# Side-chain swaps in an antibody Fv against the flagellar chaperone FliS

The starting design was an antibody Fv that sat against a largely helical face of FliS, a flagellar secretion chaperone from Borreliaceae. All structures and binding effects described here were computed, and would need to be confirmed by experiment.

FliS sequence: MIAKENIYKQTQINTSNPLSILIMLYDKAIQDLKVAKELIQDGNWQNGIKANEKIFHAQEIITELMSTLNFEQGGNISTNLLSIYSFLNKELENVLLKKEIHKIDNVIKQLQILNLAWKKLGKKENNITHNKLGINIVS

Starting design: VH: QVQLVQSGAEVKKPGASVKVSCKAFGYSLTGYLIHWVRQAPGQGLEWVGWIDFDDGNTNYAQKFQGRVTMTRDTSISTAYMELSRLRSDDTAVYYCARSYLAFSPFRIWGQGTMVTVSS VL: DIQMTQSPSSVSASVGDRVTIACRASESIGLRLNWYQQRPGKAPQLLIYAAFMLQSGVPSRFSGSGSGTDFTLTINSLQPEDFATYYCQQNTNGIATFGGGTKLEIK

Numbering is sequential along each chain. Antibody residues are marked VH or VL, and the rest belong to FliS. At the start, VH Tyr32 and the CDR-H3 loop covered an acid-rich helical stretch from Glu53 to Glu64, where VH Arg107 formed a salt bridge with Glu60. VL continued along the surface over Thr63, Met66, Ser67, Phe71 and Leu82. Each step made one swap in the reference, the best design so far, and was compared with it.

1. Swapping VH Tyr32 to Ile, in CDR-H1, lowered predicted affinity. The tyrosine had hydrogen-bonded to Glu53 and packed against Phe56. The variant could not be placed reliably, but isoleucine lacks both the hydroxyl and the aromatic ring, and either loss may have mattered.

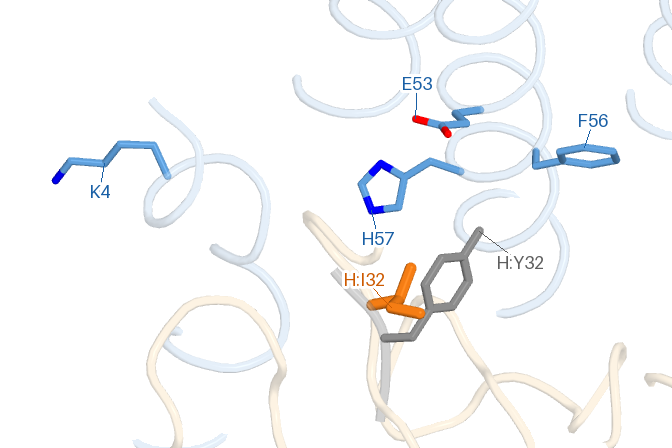
VH Tyr32 to Ile, with the old side chain in gray, the new one in orange and FliS Glu53, Phe56 and His57 in blue. Each close-up shows one of several predicted models, with close polar atoms joined by dashes; the description keeps to bonds found in a majority of the models.

2. VH Leu101 to Asp, in CDR-H3, gave a far poorer predicted binder. Leucine had rested against Ile61 and Glu64. The position of the aspartate was uncertain, though it probably gave up nonpolar packing while bringing a negative charge to an acidic surface.

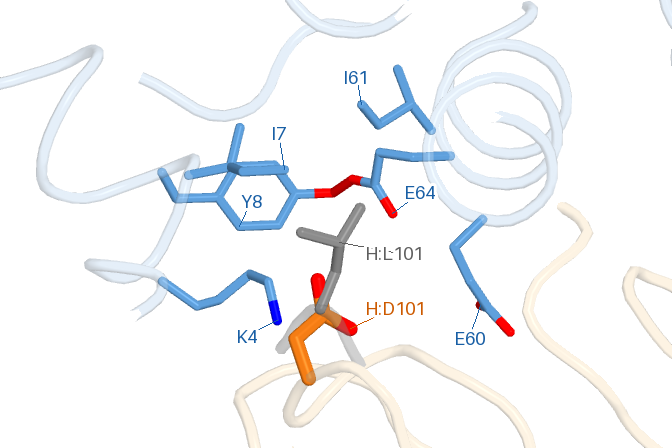
VH Leu101 to Asp, with FliS Glu60, Ile61 and Glu64.

3. With VH Tyr100 to Arg, in the same loop, predicted affinity was much lower. The tyrosine had hydrogen-bonded to His57 and lain against His57 and Glu60. No dependable pose emerged for arginine, whose complementary charge apparently could not make up for the flat ring and its hydroxyl.

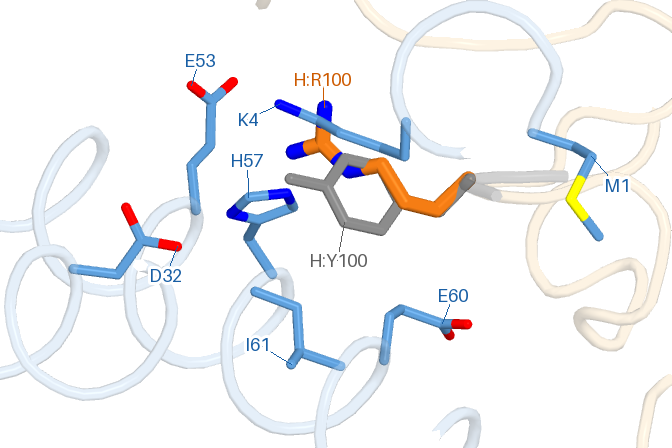
VH Tyr100 to Arg, with FliS Glu53, His57 and Glu60.

4. VL Asn93 to Val, in CDR-L3, produced a poorer predicted binder. The asparagine had only grazed Val138, and the variant's placement was unclear. So faint a contact did not explain the loss.

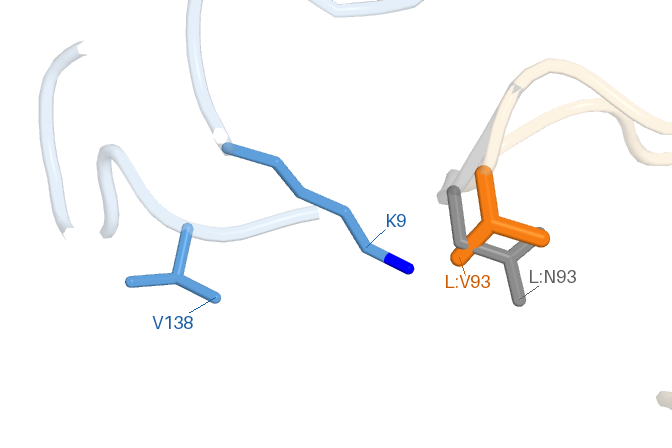
VL Asn93 to Val, with FliS Lys9 and Val138.

5. Changing VL Ser28 to Arg, in CDR-L1, left predicted affinity far lower. The serine had no persistent contact with FliS, and the arginine could not be located with confidence. The contacts therefore offered no reason for the drop.

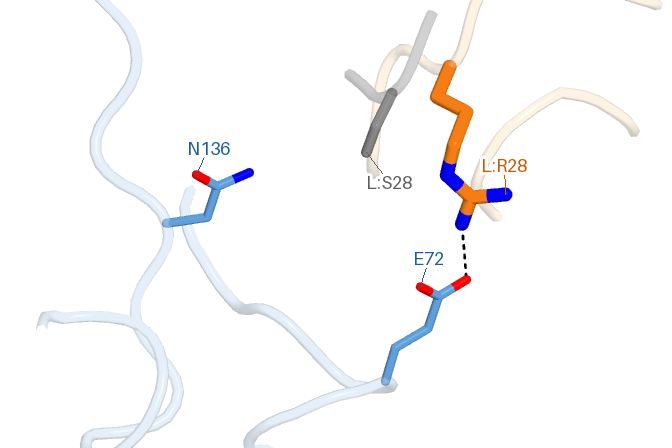
VL Ser28 to Arg, with FliS Glu72 and Asn136.

6. VH Arg98 to Met, at the base of CDR-H3, left predicted affinity about the same. Arginine had brushed Phe56, and methionine made no lasting contact, so the charge here seemed to add little. The swap was not kept.

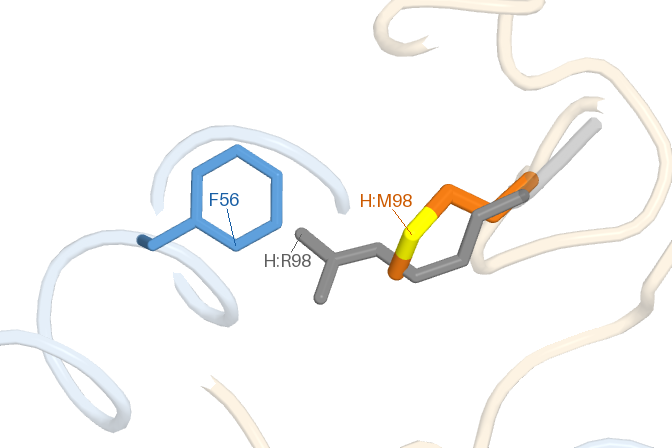
VH Arg98 to Met, with FliS Phe56.

7. VH Asn57 to Gly, in CDR-H2, gave a comparable predicted binder. Neither residue engaged FliS consistently, which fitted the lack of effect. The reference retained its asparagine.

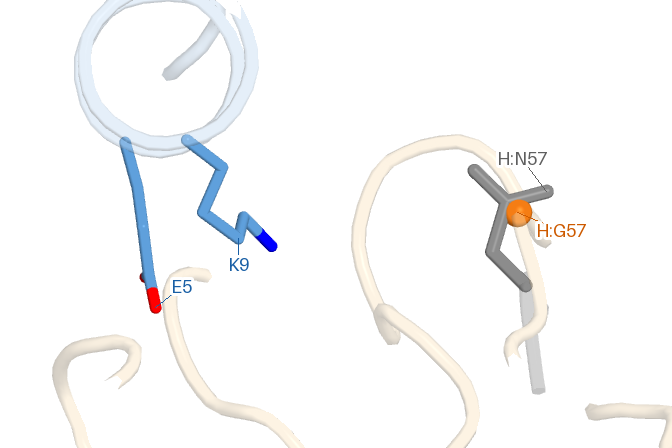
VH Asn57 to Gly, with FliS Glu5 and Lys9.

8. After VH Leu101 to Asn, predicted affinity was lower. The leucine's packing on Ile61 and Glu64 again gave way to an uncertain pose. Asparagine resembles aspartate in shape but is neutral, and it cost less than aspartate had in step 2. This suggested that polarity was unfavorable here and that negative charge added a further penalty.

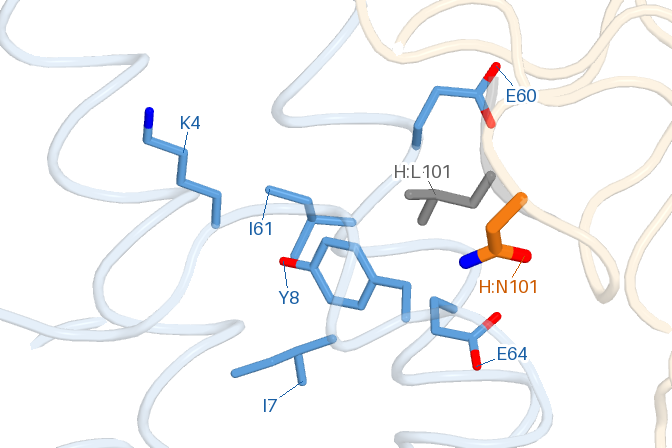
VH Leu101 to Asn, with FliS Tyr8, Ile61 and Glu64.

9. The framework swap VL Tyr49 to Leu made a much poorer predicted binder. The tyrosine had packed against Thr63, whereas the variant had no reliable placement. A shorter, branched side chain may have failed to reproduce that contact or the ring's support of nearby loops.

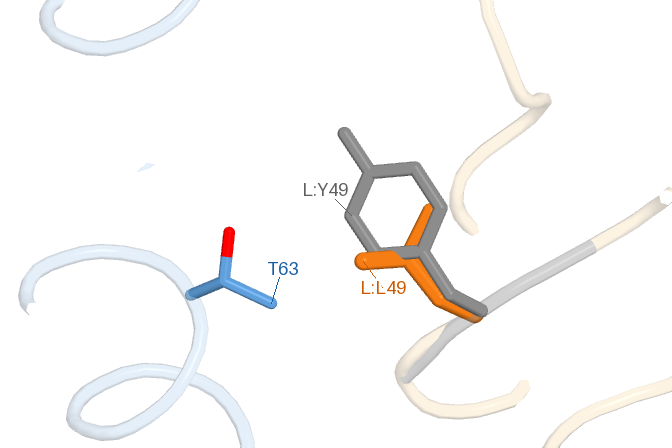
VL Tyr49 to Leu, laid onto the earlier design's pose, with FliS Thr63.

10. VL Leu31 to Ser, in CDR-L1, sharply lowered predicted affinity. Leucine had sat against Ser67 and Phe71. The new contacts could not be established, but a small polar side chain would presumably cover the phenylalanine poorly. The starting design remained the reference.

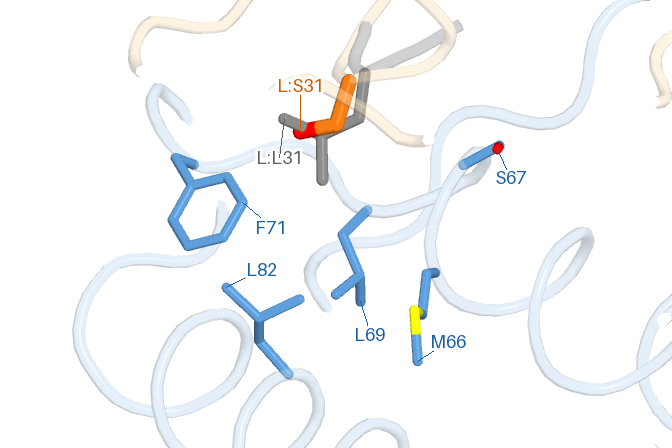
VL Leu31 to Ser, laid onto the earlier design's pose, with FliS Met66, Ser67 and Phe71.

11. Swapping VL Gly30 to Arg, in the same loop, gave higher predicted affinity. Glycine had scarcely reached Leu69. Arginine hydrogen-bonded to the backbone of Thr68 and packed against Thr68, Asn70 and Asn136. No salt bridge appeared at this position, so the gain probably came from reach and hydrogen bonding at the end of the helix. This variant became the reference.

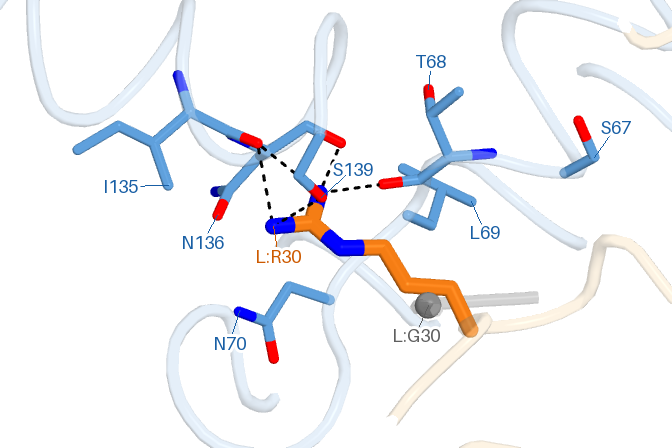
VL Gly30 to Arg, with FliS Thr68, Leu69, Asn70 and Asn136.

12. With VH Tyr27 to Val, in CDR-H1, predicted affinity was essentially unchanged. Tyrosine had leaned on Ile49, and the smaller valine held no regular contact, implying that this peripheral packing contributed little. The swap was not carried forward.

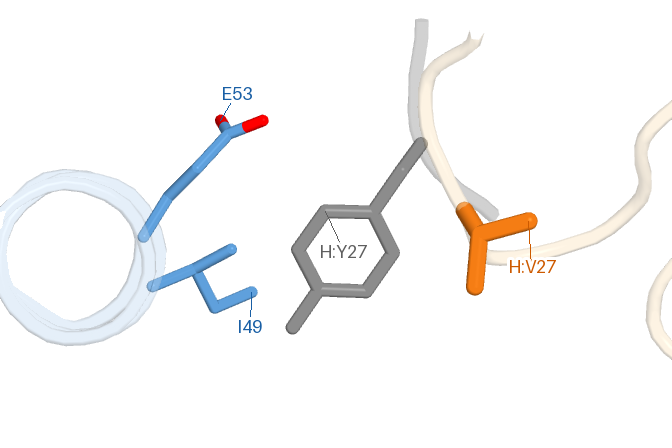
VH Tyr27 to Val, with FliS Ile49 and Glu53.

13. VH Tyr100 to Arg, now in the design carrying VL Arg30, yielded a far poorer predicted binder. In this reference the tyrosine had hydrogen-bonded to Tyr8 and packed among Tyr8, His57 and Glu60. Arginine once more lacked a trustworthy pose. The hydrogen-bond partner differed from step 3 while the packing on His57 and Glu60 persisted, hinting that the fit of the ring mattered in both designs.

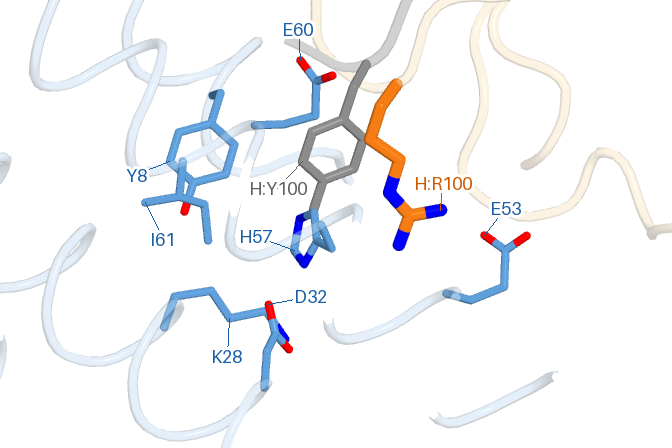
VH Tyr100 to Arg, with FliS Tyr8, His57 and Glu60.

14. For VL Arg32 to Ser, in CDR-L1, predicted affinity was much lower. The arginine had packed against Ser67 in the reference, without the salt bridge to Glu64 seen at the start. The variant's pose was unresolved, so lost length, lost charge or both could have been responsible.

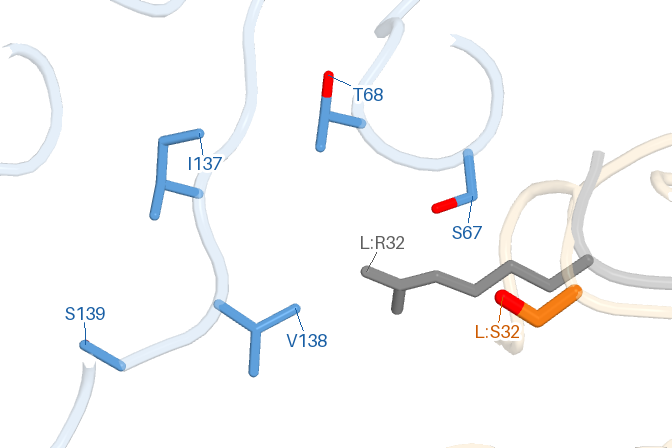
VL Arg32 to Ser, with FliS Ser67 and Thr68.

15. VH Ser104 to Asp, in CDR-H3, resulted in a much poorer predicted binder. The serine, originally hydrogen-bonded to Glu60, touched Glu60 and Glu64 only lightly in this reference. Aspartate could not be positioned reliably, but repulsion from the two glutamates was a plausible cause.

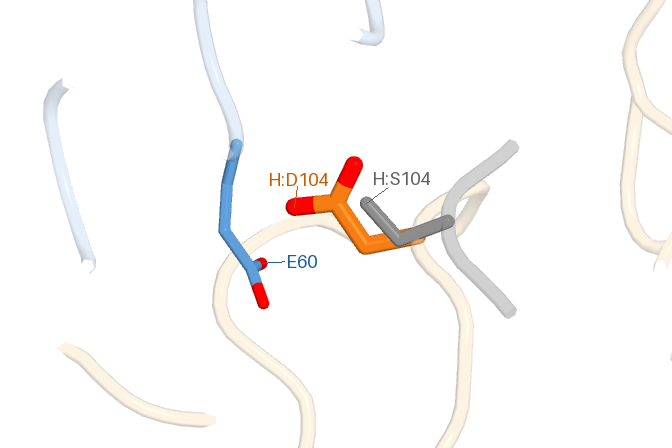
VH Ser104 to Asp, with FliS Glu60.

16. VH Phe103 to Ser, also in CDR-H3, gave a far better predicted binder. Phenylalanine had packed against Glu64, whereas serine hydrogen-bonded to it, a more natural pairing for a carboxylate. The Fv also shifted: VH Trp50 came to rest on Gln10, and VH Asp52 gained a salt bridge with Lys9 and a hydrogen bond to Gln10, while VL Ser56 lost its hydrogen bond to Glu93. Removing the bulky ring may have let CDR-H2 settle against FliS, so the benefit probably extended beyond the serine's own bond. This variant became the reference.

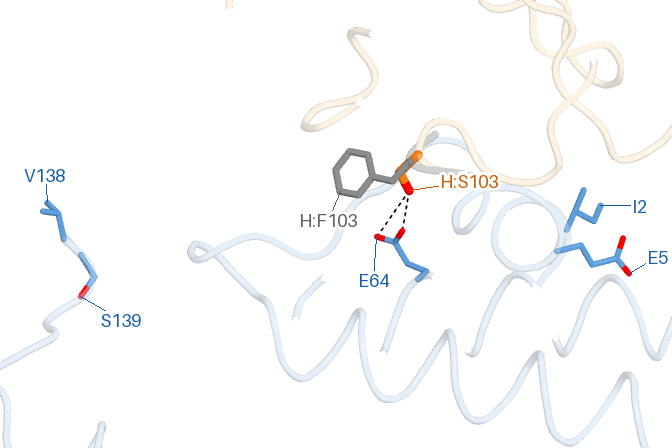
VH Phe103 to Ser, with FliS Glu5, Glu64 and Val138.

17. VL Arg32 to Lys left predicted affinity about level. In this reference the arginine had hydrogen-bonded to the backbone of Ile13 and packed against Ser67. Lysine kept the packing and replaced the hydrogen bond with a salt bridge to Glu64. Together with step 14, this suggested that either long, positive side chain would serve. Arginine was retained.

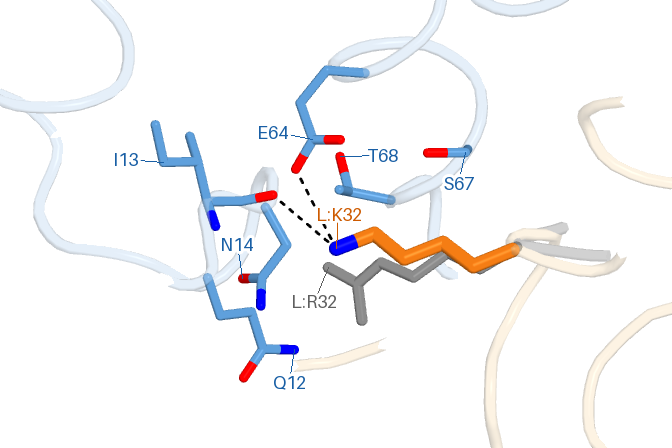
VL Arg32 to Lys, with FliS Ile13, Glu64 and Ser67.

The best design overall came from step 16 and combined VL Gly30 to Arg with VH Phe103 to Ser. It was a far better predicted binder than the start, and its interface was modelled with confidence.

Final design: VH: QVQLVQSGAEVKKPGASVKVSCKAFGYSLTGYLIHWVRQAPGQGLEWVGWIDFDDGNTNYAQKFQGRVTMTRDTSISTAYMELSRLRSDDTAVYYCARSYLASSPFRIWGQGTMVTVSS VL: DIQMTQSPSSVSASVGDRVTIACRASESIRLRLNWYQQRPGKAPQLLIYAAFMLQSGVPSRFSGSGSGTDFTLTINSLQPEDFATYYCQQNTNGIATFGGGTKLEIK

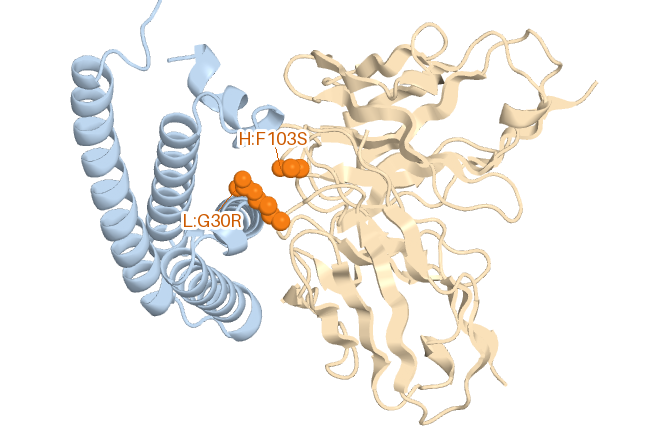
The final complex, with FliS in pale blue, the Fv in pale orange and the changed side chains, VL Arg30 and VH Ser103, as orange spheres.

Over the acidic helix of FliS, the predictions favored tyrosines at VH 32 and VH 100, a nonpolar leucine at VH 101 and a small hydrogen-bond donor at VH 103. VH Arg107 paired with Glu60, and in the final pose VH Trp50 and the CDR-H2 aspartates engaged Lys9 and Gln10, although no swap tested those residues. Across Thr63 to Phe71, the preferred side chains were an aromatic ring at VL 49, a hydrophobic one at VL 31, arginine or lysine at VL 32, and an arginine at VL 30 that reached the FliS backbone.

The predictions disfavored aspartate near Glu60 and Glu64, at VH 101 or VH 104, and serine in place of the larger side chains at VL 31 and VL 32. Positive charge was no general remedy, since arginine at VH 100 or VL 28 greatly lowered predicted affinity. Even VL Ser28 and VL Asn93, with little or no initial contact, were preferred to the replacements tried.